Mutations in a Nanobody Directed at a CarD Family Regulator

A tryptophan, with its broad indole ring, lies on one of the strands that form the binding site examined here. The site also takes in loops and helices, and belongs to a CarD family transcriptional regulator from Micrococcales, or possibly one domain of it. The binder is a nanobody of 120 residues, numbered sequentially like the target rather than by an antibody scheme.

Target sequence: MQQSHVVGHTLVYPHHGAVTITAIDVKKIGGVERTWLTLQPLLNELSIQIPADQLSEIGVRELIDRDGIESLIQILQEEFTEEPGNWSRRFKANGEKLASGSVHRVGEVVRDLWRRSQGAKLSTGEKAMYQRASGILVTEFALARGISETEAYEEVERILAGEKITV

Starting binder sequence: QVQLVETGGGLVQAGGSLRLSCAASGNISSSTDMGWFRQAPGKQRELVAAIGSNGTEMYADSVKGRFTISRDNTKGSVYLQMNSLKPEDTAVYYCAAFTWLFGEINVDYWGRGTQVTVSS

Structure prediction before any mutation:
């Protein structure tokens, strides 16, 4: 269905996580009328004001649905072996995945770093990246599943360890 | 190296207005937000307002509806229009270039700051 902008609707905003629409206004600036949304992140005291026509370009999107959750679980459980000695390229590639706005690409980062951590100590940069990626993933997983972030964190770890989770 | 220079601070009576300006010397990444932080005596520096490359504006709840951030594309300057000023707005205001790292602010460059004093 076409995008619906209603007060109370929750979206996912890159780097800020889940946001709720709190106001919708038509503003005339420089003779041009545009629809502006006011977005409230769930976790802070900021107010984000953005033209509705810029949501897609910034990467604001809907929460993943059941199919998206199932795809994410499959990604987290996929076997993946990284080549040793190519840290700089892996780190850069992972950074690009985090910037993509795709929770599935973020899932790849979480999977790869979690698995590396099972066999070796992560570098300081890798630890920071893992924490960032996990936060993004867990926040959306929690909302999409209708569970707390603590429960979502625990489910994600069980999924990474190979447990079967019913969506 | 980037330098940020603020102007427009000063003393103003409650209910008044001020306009702050921030000029950047050097190149700032297009993925970087520009904005204003403030620090009152004895308090932590806090984000006041930010503007992104796509016209996105962010405001602290305490200034929403009273402050407006903007930029001048011809000069490359960032402005903060502060209306309906209150004594609680008294602070040193800093221009900053920064990015968001999952709920955390990562400041790349700070300005020197400009004092804003709102008398009752």
């Amino acid at each position: 269905m076409q995008q619906s902008h209603v007060v109370g609707h929750t979206l996912v905003y890159p780097h800020h996580g889940a946001v709720t629409i709190t106001a919708i206004d038509v503003k005339k600036i420089g003779g041009v009328e545009r629809t502006w949304l006011t977005l409230q992140p769930l976790l802070n005291e900021l107010s984000i004001q953005i033209p509705a026509d810029q949501l897609s370009e910034i990467g604001v999107r809907e929460l993943i649905d059941r199919d998206g959750i199932e795809s994410l679980i499959q990604i987290l459980q996929e076997e993946f072996t990284e080549e040793p000695g190519n840290w700089s390229r892996r780190f850069k590639a992972n950074g690009e995945k985090l910037a993509s706005g795709s929770v599935h690409r973020v899932g790849e980062v979480v999977r790869d770093l979690w698995r590396r951590s099972q066999g070796a100590k992560l570098s300081t940069g890798e630890k920071a990246m893992y924490q960032r990626a996990s936060g993004i993933l867990v926040t959306e997983f929690a909302l999409a599943r209708g569970i707390s972030e603590t429960e979502a964190y625990e489910e994600v770890e069980r999924i990474l360890a190979g447990e079967k989770i019913t969506v | 190296q980037v330098q940020l220079v603020e102007t427009g601070g000063g003393l103003v009576q409650a209910g008044g207005s001020l306009r702050l300006s921030c000029a950047a010397s050097g190149n700032i990444s297009s993925s970087t937000d520009m904005g204003w932080f403030r620090q009152a005596p004895g308090k932590q520096r806090e984000l006041v307002a930010a503007i992104g490359s796509n016209g996105t504006e962010m405001y602290a709840d305490s200034v929403k509806g009273r402050f407006t951030i903007s930029r001048d594309n011809t000069k490359g300057s960032v402005y903060l229009q502060m209306n309906s000023l209150k004594p609680e707005d008294t602070a040193v205001y800093y221009c900053a270039a920064f990015t968001w790292l999952f709920g955390e602010i990562n400041v790349d460059y700070w300005g020197r700051g400009t004092q804003v004093t709102v008398s009752s």

All structures and effects described here are computed rather than measured, and each outcome rests on how a predicted interface scores.

In the starting model, binder CDR2 runs along a target strand, with binder E57 and Y59 forming backbone hydrogen bonds to target Q49 and S47. Binder M58 rests against target H16 and I48, and W100 of CDR3 against target H15 and H16. Each candidate is made from the working design, the best so far, and compared with it. Mutations always refer to the binder.

(1) N54Y with L101T is predicted to boost binding. In CDR2, N54 meets only target I58, whereas the larger tyrosine lies across target Q54, E57 and I58, all helical residues. In CDR3, L101 has no lasting contact, the threonine grazes target H15, and the backbone of binder F102 gains a hydrogen bond to that histidine. Either mutation could be responsible, and both enter the working design.

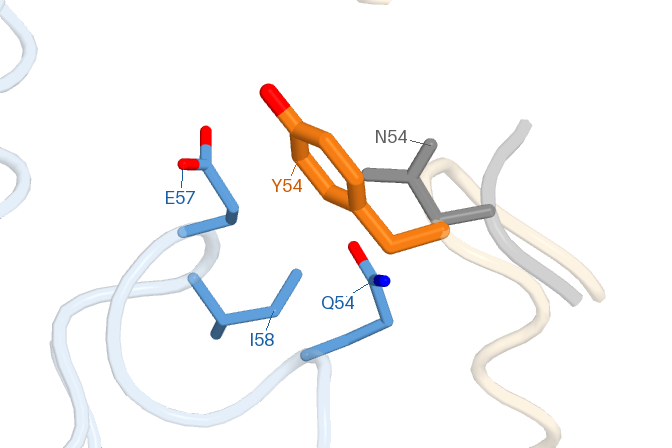
N54Y beside target Q54, E57 and I58, with the old side chain in gray, the new one in orange and target residues in blue. In every panel, a dashed line is a polar contact in that particular model; the description keeps to bonds found in a majority of the models.

(2) The candidate carrying Y54L, T56L, Y59H and G103R scores far below the working design. It yields no reliable pose, so its contacts are unknown. It replaces the tyrosines lying against target I58 and Q49, and enlarges residues that skim target I50 (position 56) and H15 (position 103). Lost packing and crowding are both plausible, and the mutations are dropped.

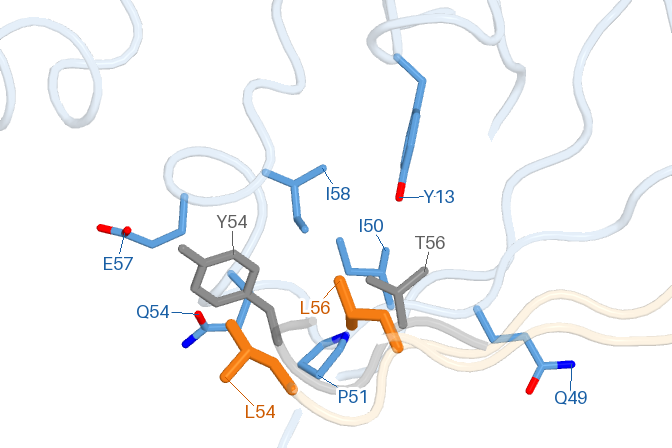
Y54L and T56L with target Y13, Q49, I50, Q54, E57 and I58.

(3) Together, E57Q, Y59V, W100G and F102V are predicted to destabilize the complex severely. Again the binder cannot be placed with confidence. Three aromatic side chains disappear at once, including that of Y59 on target Q49 and that of W100 on target H15 and H16. This loss of surface may matter, but no single mutation can be blamed, and none is kept.

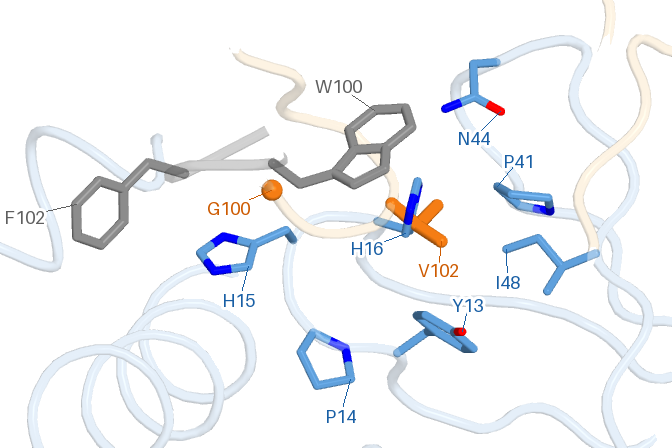
F102V and W100G near target P14, H15, H16, N44 and I48.

(4) G55W leaves the score essentially unchanged. The CDR2 glycine only brushes target W36, Q49 and P51, while the tryptophan settles against W36 and P51. There is evidently room for a large ring, but filling it brings no predicted benefit, so glycine stays.

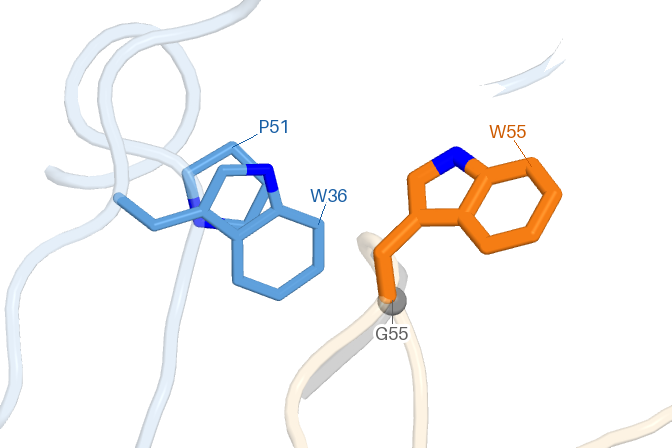
G55W next to target W36 and P51.

(5) With T56V and E57L, the nanobody is expected to be a stronger binder. Valine resembles threonine in shape but has a methyl group in place of the hydroxyl, and it turns glancing contacts with target I50 and I58 into firm packing. Leucine keeps the backbone bond to target Q49 and lies against target W36, which the glutamate does not do in the working design. Nonpolar side chains probably suit these nonpolar partners, and the pair is carried forward.

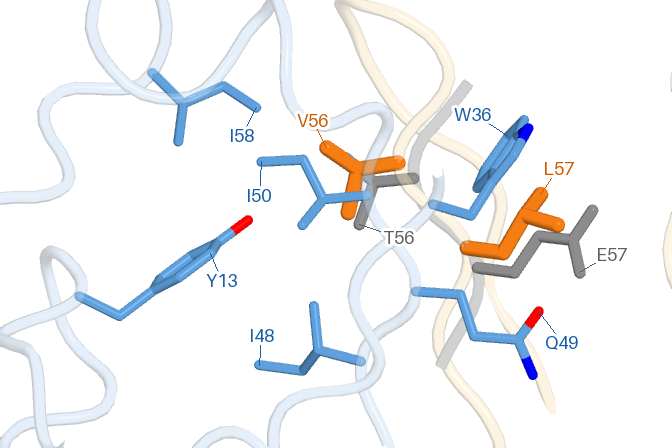
T56V and E57L among target W36, Q49, I50 and I58.

(6) G55R with G103N scores level with the working design. The arginine packs against target P51 and R34, but brings its positive charge close to that of R34, which may offset any gain. The backbone of G103 bonds to target H15 and E149, and asparagine retains only the link to H15. Neither mutation is adopted.

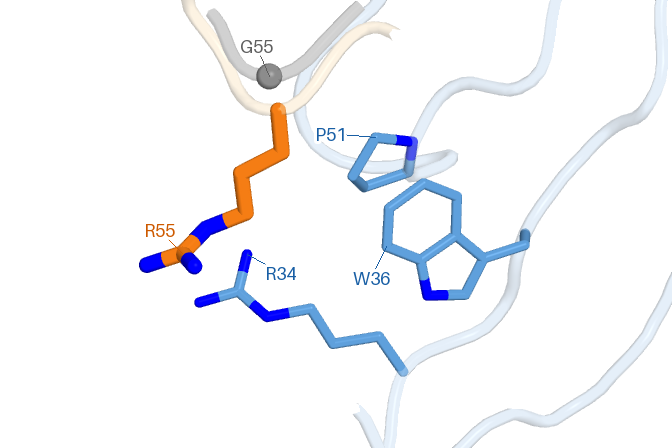
G55R alongside target R34, W36 and P51.

(7) Y59L and F102H are predicted to make little difference to binding. Leucine preserves the backbone bond to target S47 but gives up the tyrosine's packing on target Q49. Histidine loses the phenylalanine's backbone bond to target H15 and its contact with target Y153, and binder L57 no longer packs against target W36. These contacts appear dispensable in this setting, though the working design stays as it is.

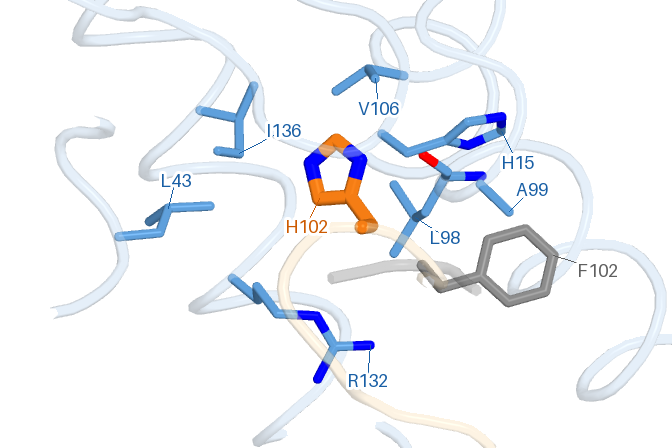
F102H with target H15, L43, L98, A99, R132 and I136.

(8) The combination of Y54F and L57N is far inferior by the score. Phenylalanine covers target Q54, E57 and I58 just as tyrosine does. Asparagine keeps the backbone bond to target Q49 but loses the packing on W36. A short polar residue may suit that spot poorly, yet candidate 7 loses the same contact without penalty, so the contacts do not fully explain the drop. Both mutations are discarded.

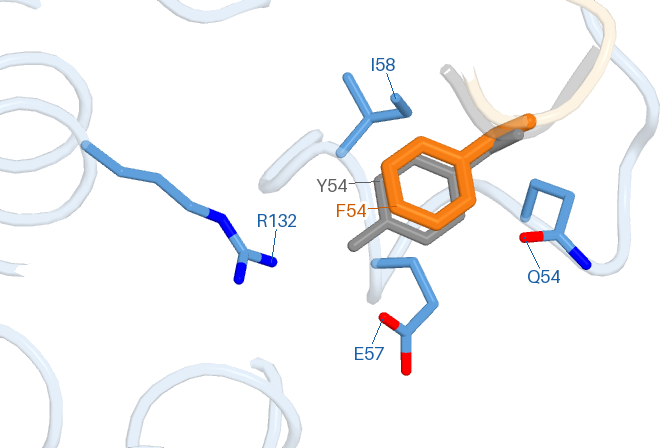
Y54F beside target Q54, E57, I58 and R132.

(9) V56I is predicted to diminish binding. Both side chains pack against target I50 and I58, so the contacts offer no direct explanation. Since isoleucine is longer by just one carbon, a reasonable inference is that the space is already filled. Valine is retained.

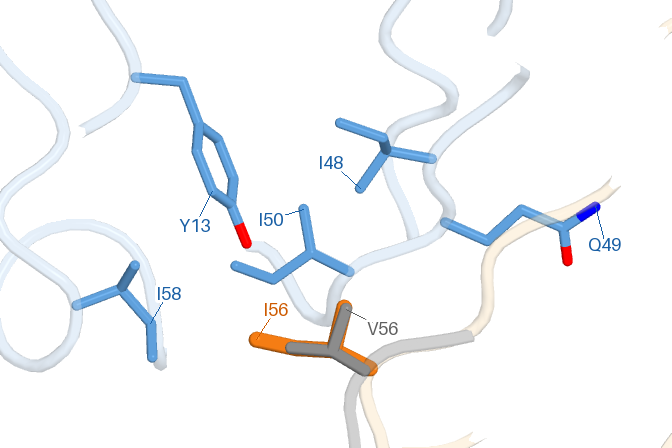
V56I among target Y13, I48, I50 and I58.

(10) S53A, Y54F, L57W and T101K together give what is expected to be a much weaker binder. No dependable pose emerges. Tryptophan adds bulk where leucine meets target W36, and lysine adds length and charge where threonine grazes target H15 and Q131. Y54F is shared with candidate 8, which raises suspicion, but it is never tested alone. The set is rejected.

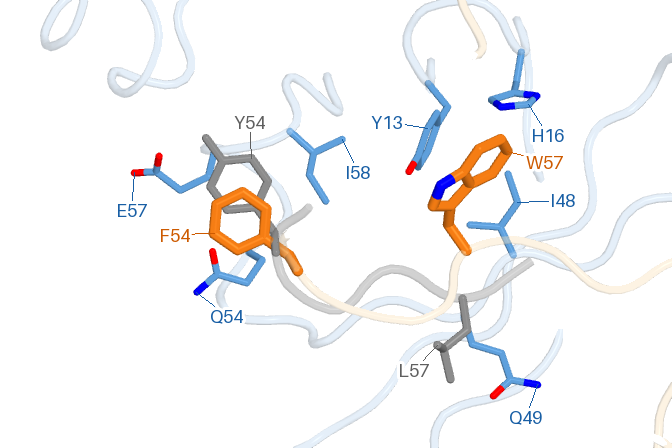
Y54F and L57W with target Y13, Q49, Q54, E57 and I58.

(11) S53R with Y54Q neither raises nor lowers the score appreciably. Arginine packs against target I58, which serine scarcely reaches, and glutamine spans the same target Q54, E57 and I58 as tyrosine. A ring therefore seems unnecessary at position 54, at least beside this arginine. The working design is unchanged.

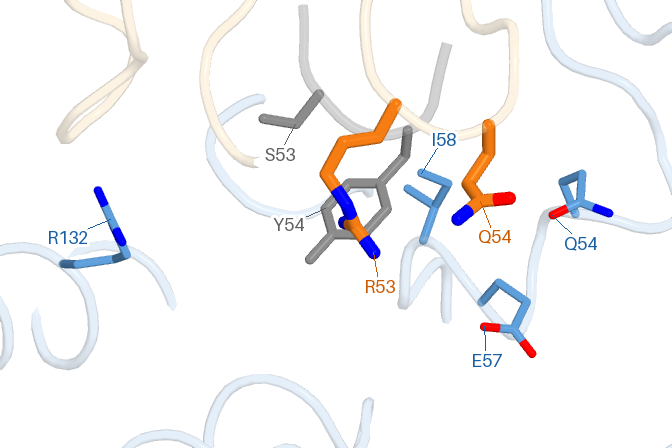
Y54Q and S53R near target Q54, E57, I58 and R132.

(12) S31N, M58E, F102T and G103L are jointly predicted to stabilize the complex. Position 31, in CDR1, has no steady contact before or after. At position 58, packing on target H16 and I48 gives way to a hydrogen bond with H16. CDR3 changes most: T102 leaves the phenylalanine's partners, target H15 and Y153, to pack against target L98 and I136, bonding through its hydroxyl to the L98 backbone and through its own backbone to target R132. L103 keeps a backbone bond to H15, loses the one to target E149, and nestles among target H16, L43, R132 and I136, which glycine cannot do without a side chain. Binder D61 also gains packing on target L46, and binder E104 on R132. The closer CDR3 fit is a likely cause, although no mutation is isolated, and all four are carried forward.

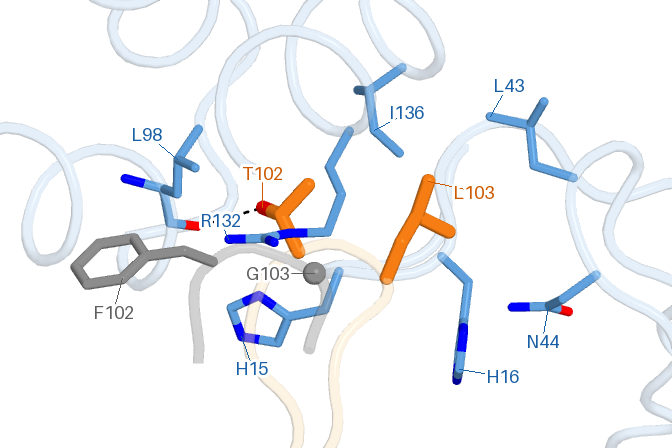
F102T and G103L among target H15, H16, L43, L98, R132 and I136.

(13) D33E is superior by the score. Neither acid makes steady contact with the target from this CDR1 position. Elsewhere, the backbone of binder T102 gains a hydrogen bond to target H15, while binder E58 loses its bond to H16. The effect is presumably indirect, perhaps a shift in the neighboring loops, and E33 joins the working design.

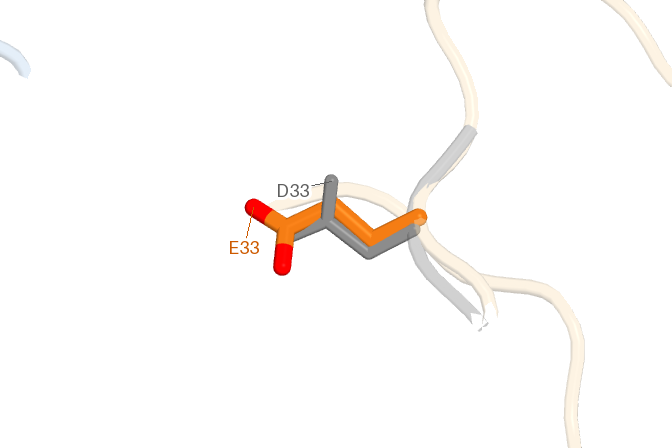
D33E, with no target residue close enough to be drawn.

(14) G52S with Y54R scores about the same as the working design. Neither glycine nor serine at position 52 holds a contact with the target. Arginine keeps the tyrosine's packing on target E57 and I58, and adds a hydrogen bond to target Q54 and a salt bridge to target E57. The pair is not adopted.

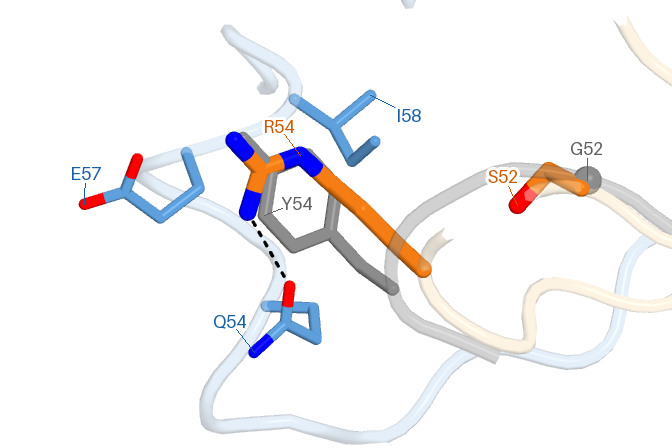
Y54R and G52S near target Q54, E57 and I58.

(15) Y54R alone is likewise predicted to leave binding much as it is. The hydrogen bond and salt bridge recur, along with packing on target Q54, E57 and I58, so G52S does not appear to have masked a gain. The polar bonds may only repay the cost of shedding water, and tyrosine remains.

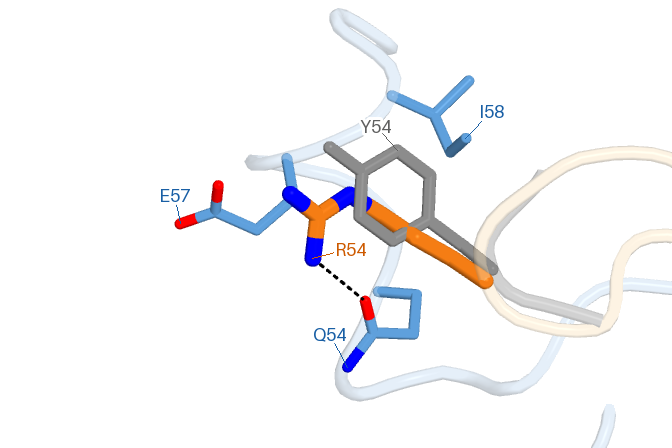
Y54R against target Q54, E57 and I58.

The best design overall is candidate 13, which carries S31N, D33E, N54Y, T56V, E57L, M58E, L101T, F102T and G103L. It scores far above the starting nanobody, and its interface is predicted with confidence.

Final binder sequence: QVQLVETGGGLVQAGGSLRLSCAASGNISSNTEMGWFRQAPGKQRELVAAIGSYGVLEYADSVKGRFTISRDNTKGSVYLQMNSLKPEDTAVYYCAAFTWTTLEINVDYWGRGTQVTVSS

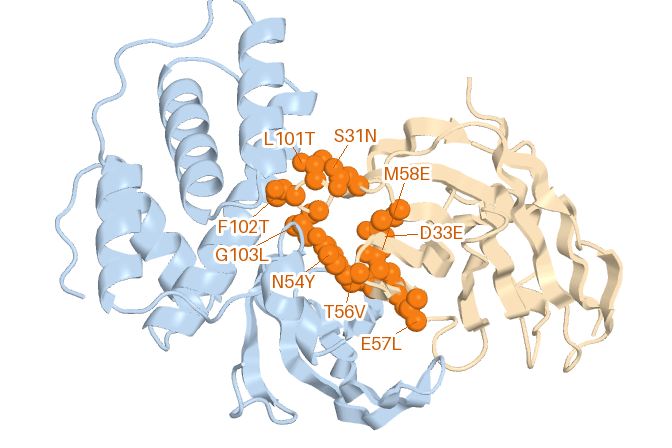
The final complex, with the target in pale blue, the binder in pale orange and side chains that differ from the start as orange spheres.

Against this target, the predictions favor a binder that pairs its backbone with target Q49, S47 and E45 through positions 57, 59 and 61. Beside that strand, they favor a compact nonpolar valine at 56 against target I50 and I58, and leucine at 57 against target W36. Position 54 appears to need reach across target Q54, E57 and I58: tyrosine serves, and arginine does as well despite its different chemistry.

In CDR3, the favored arrangement has W100 on target H15, H16 and L46, and threonines at 101 and 102 bonding to the backbone of target A99 and L98. Leucine at 103 fills the space by target L43 and I136, and E104 forms a salt bridge with target R132. Away from the contact surface, glutamate is preferred to aspartate at 33.

The predictions argue against enlarging position 56, combining F54 with N57, or removing several aromatic side chains at once. Extra bulk at 55 and a salt bridge from 54 add contacts without any expected gain in binding.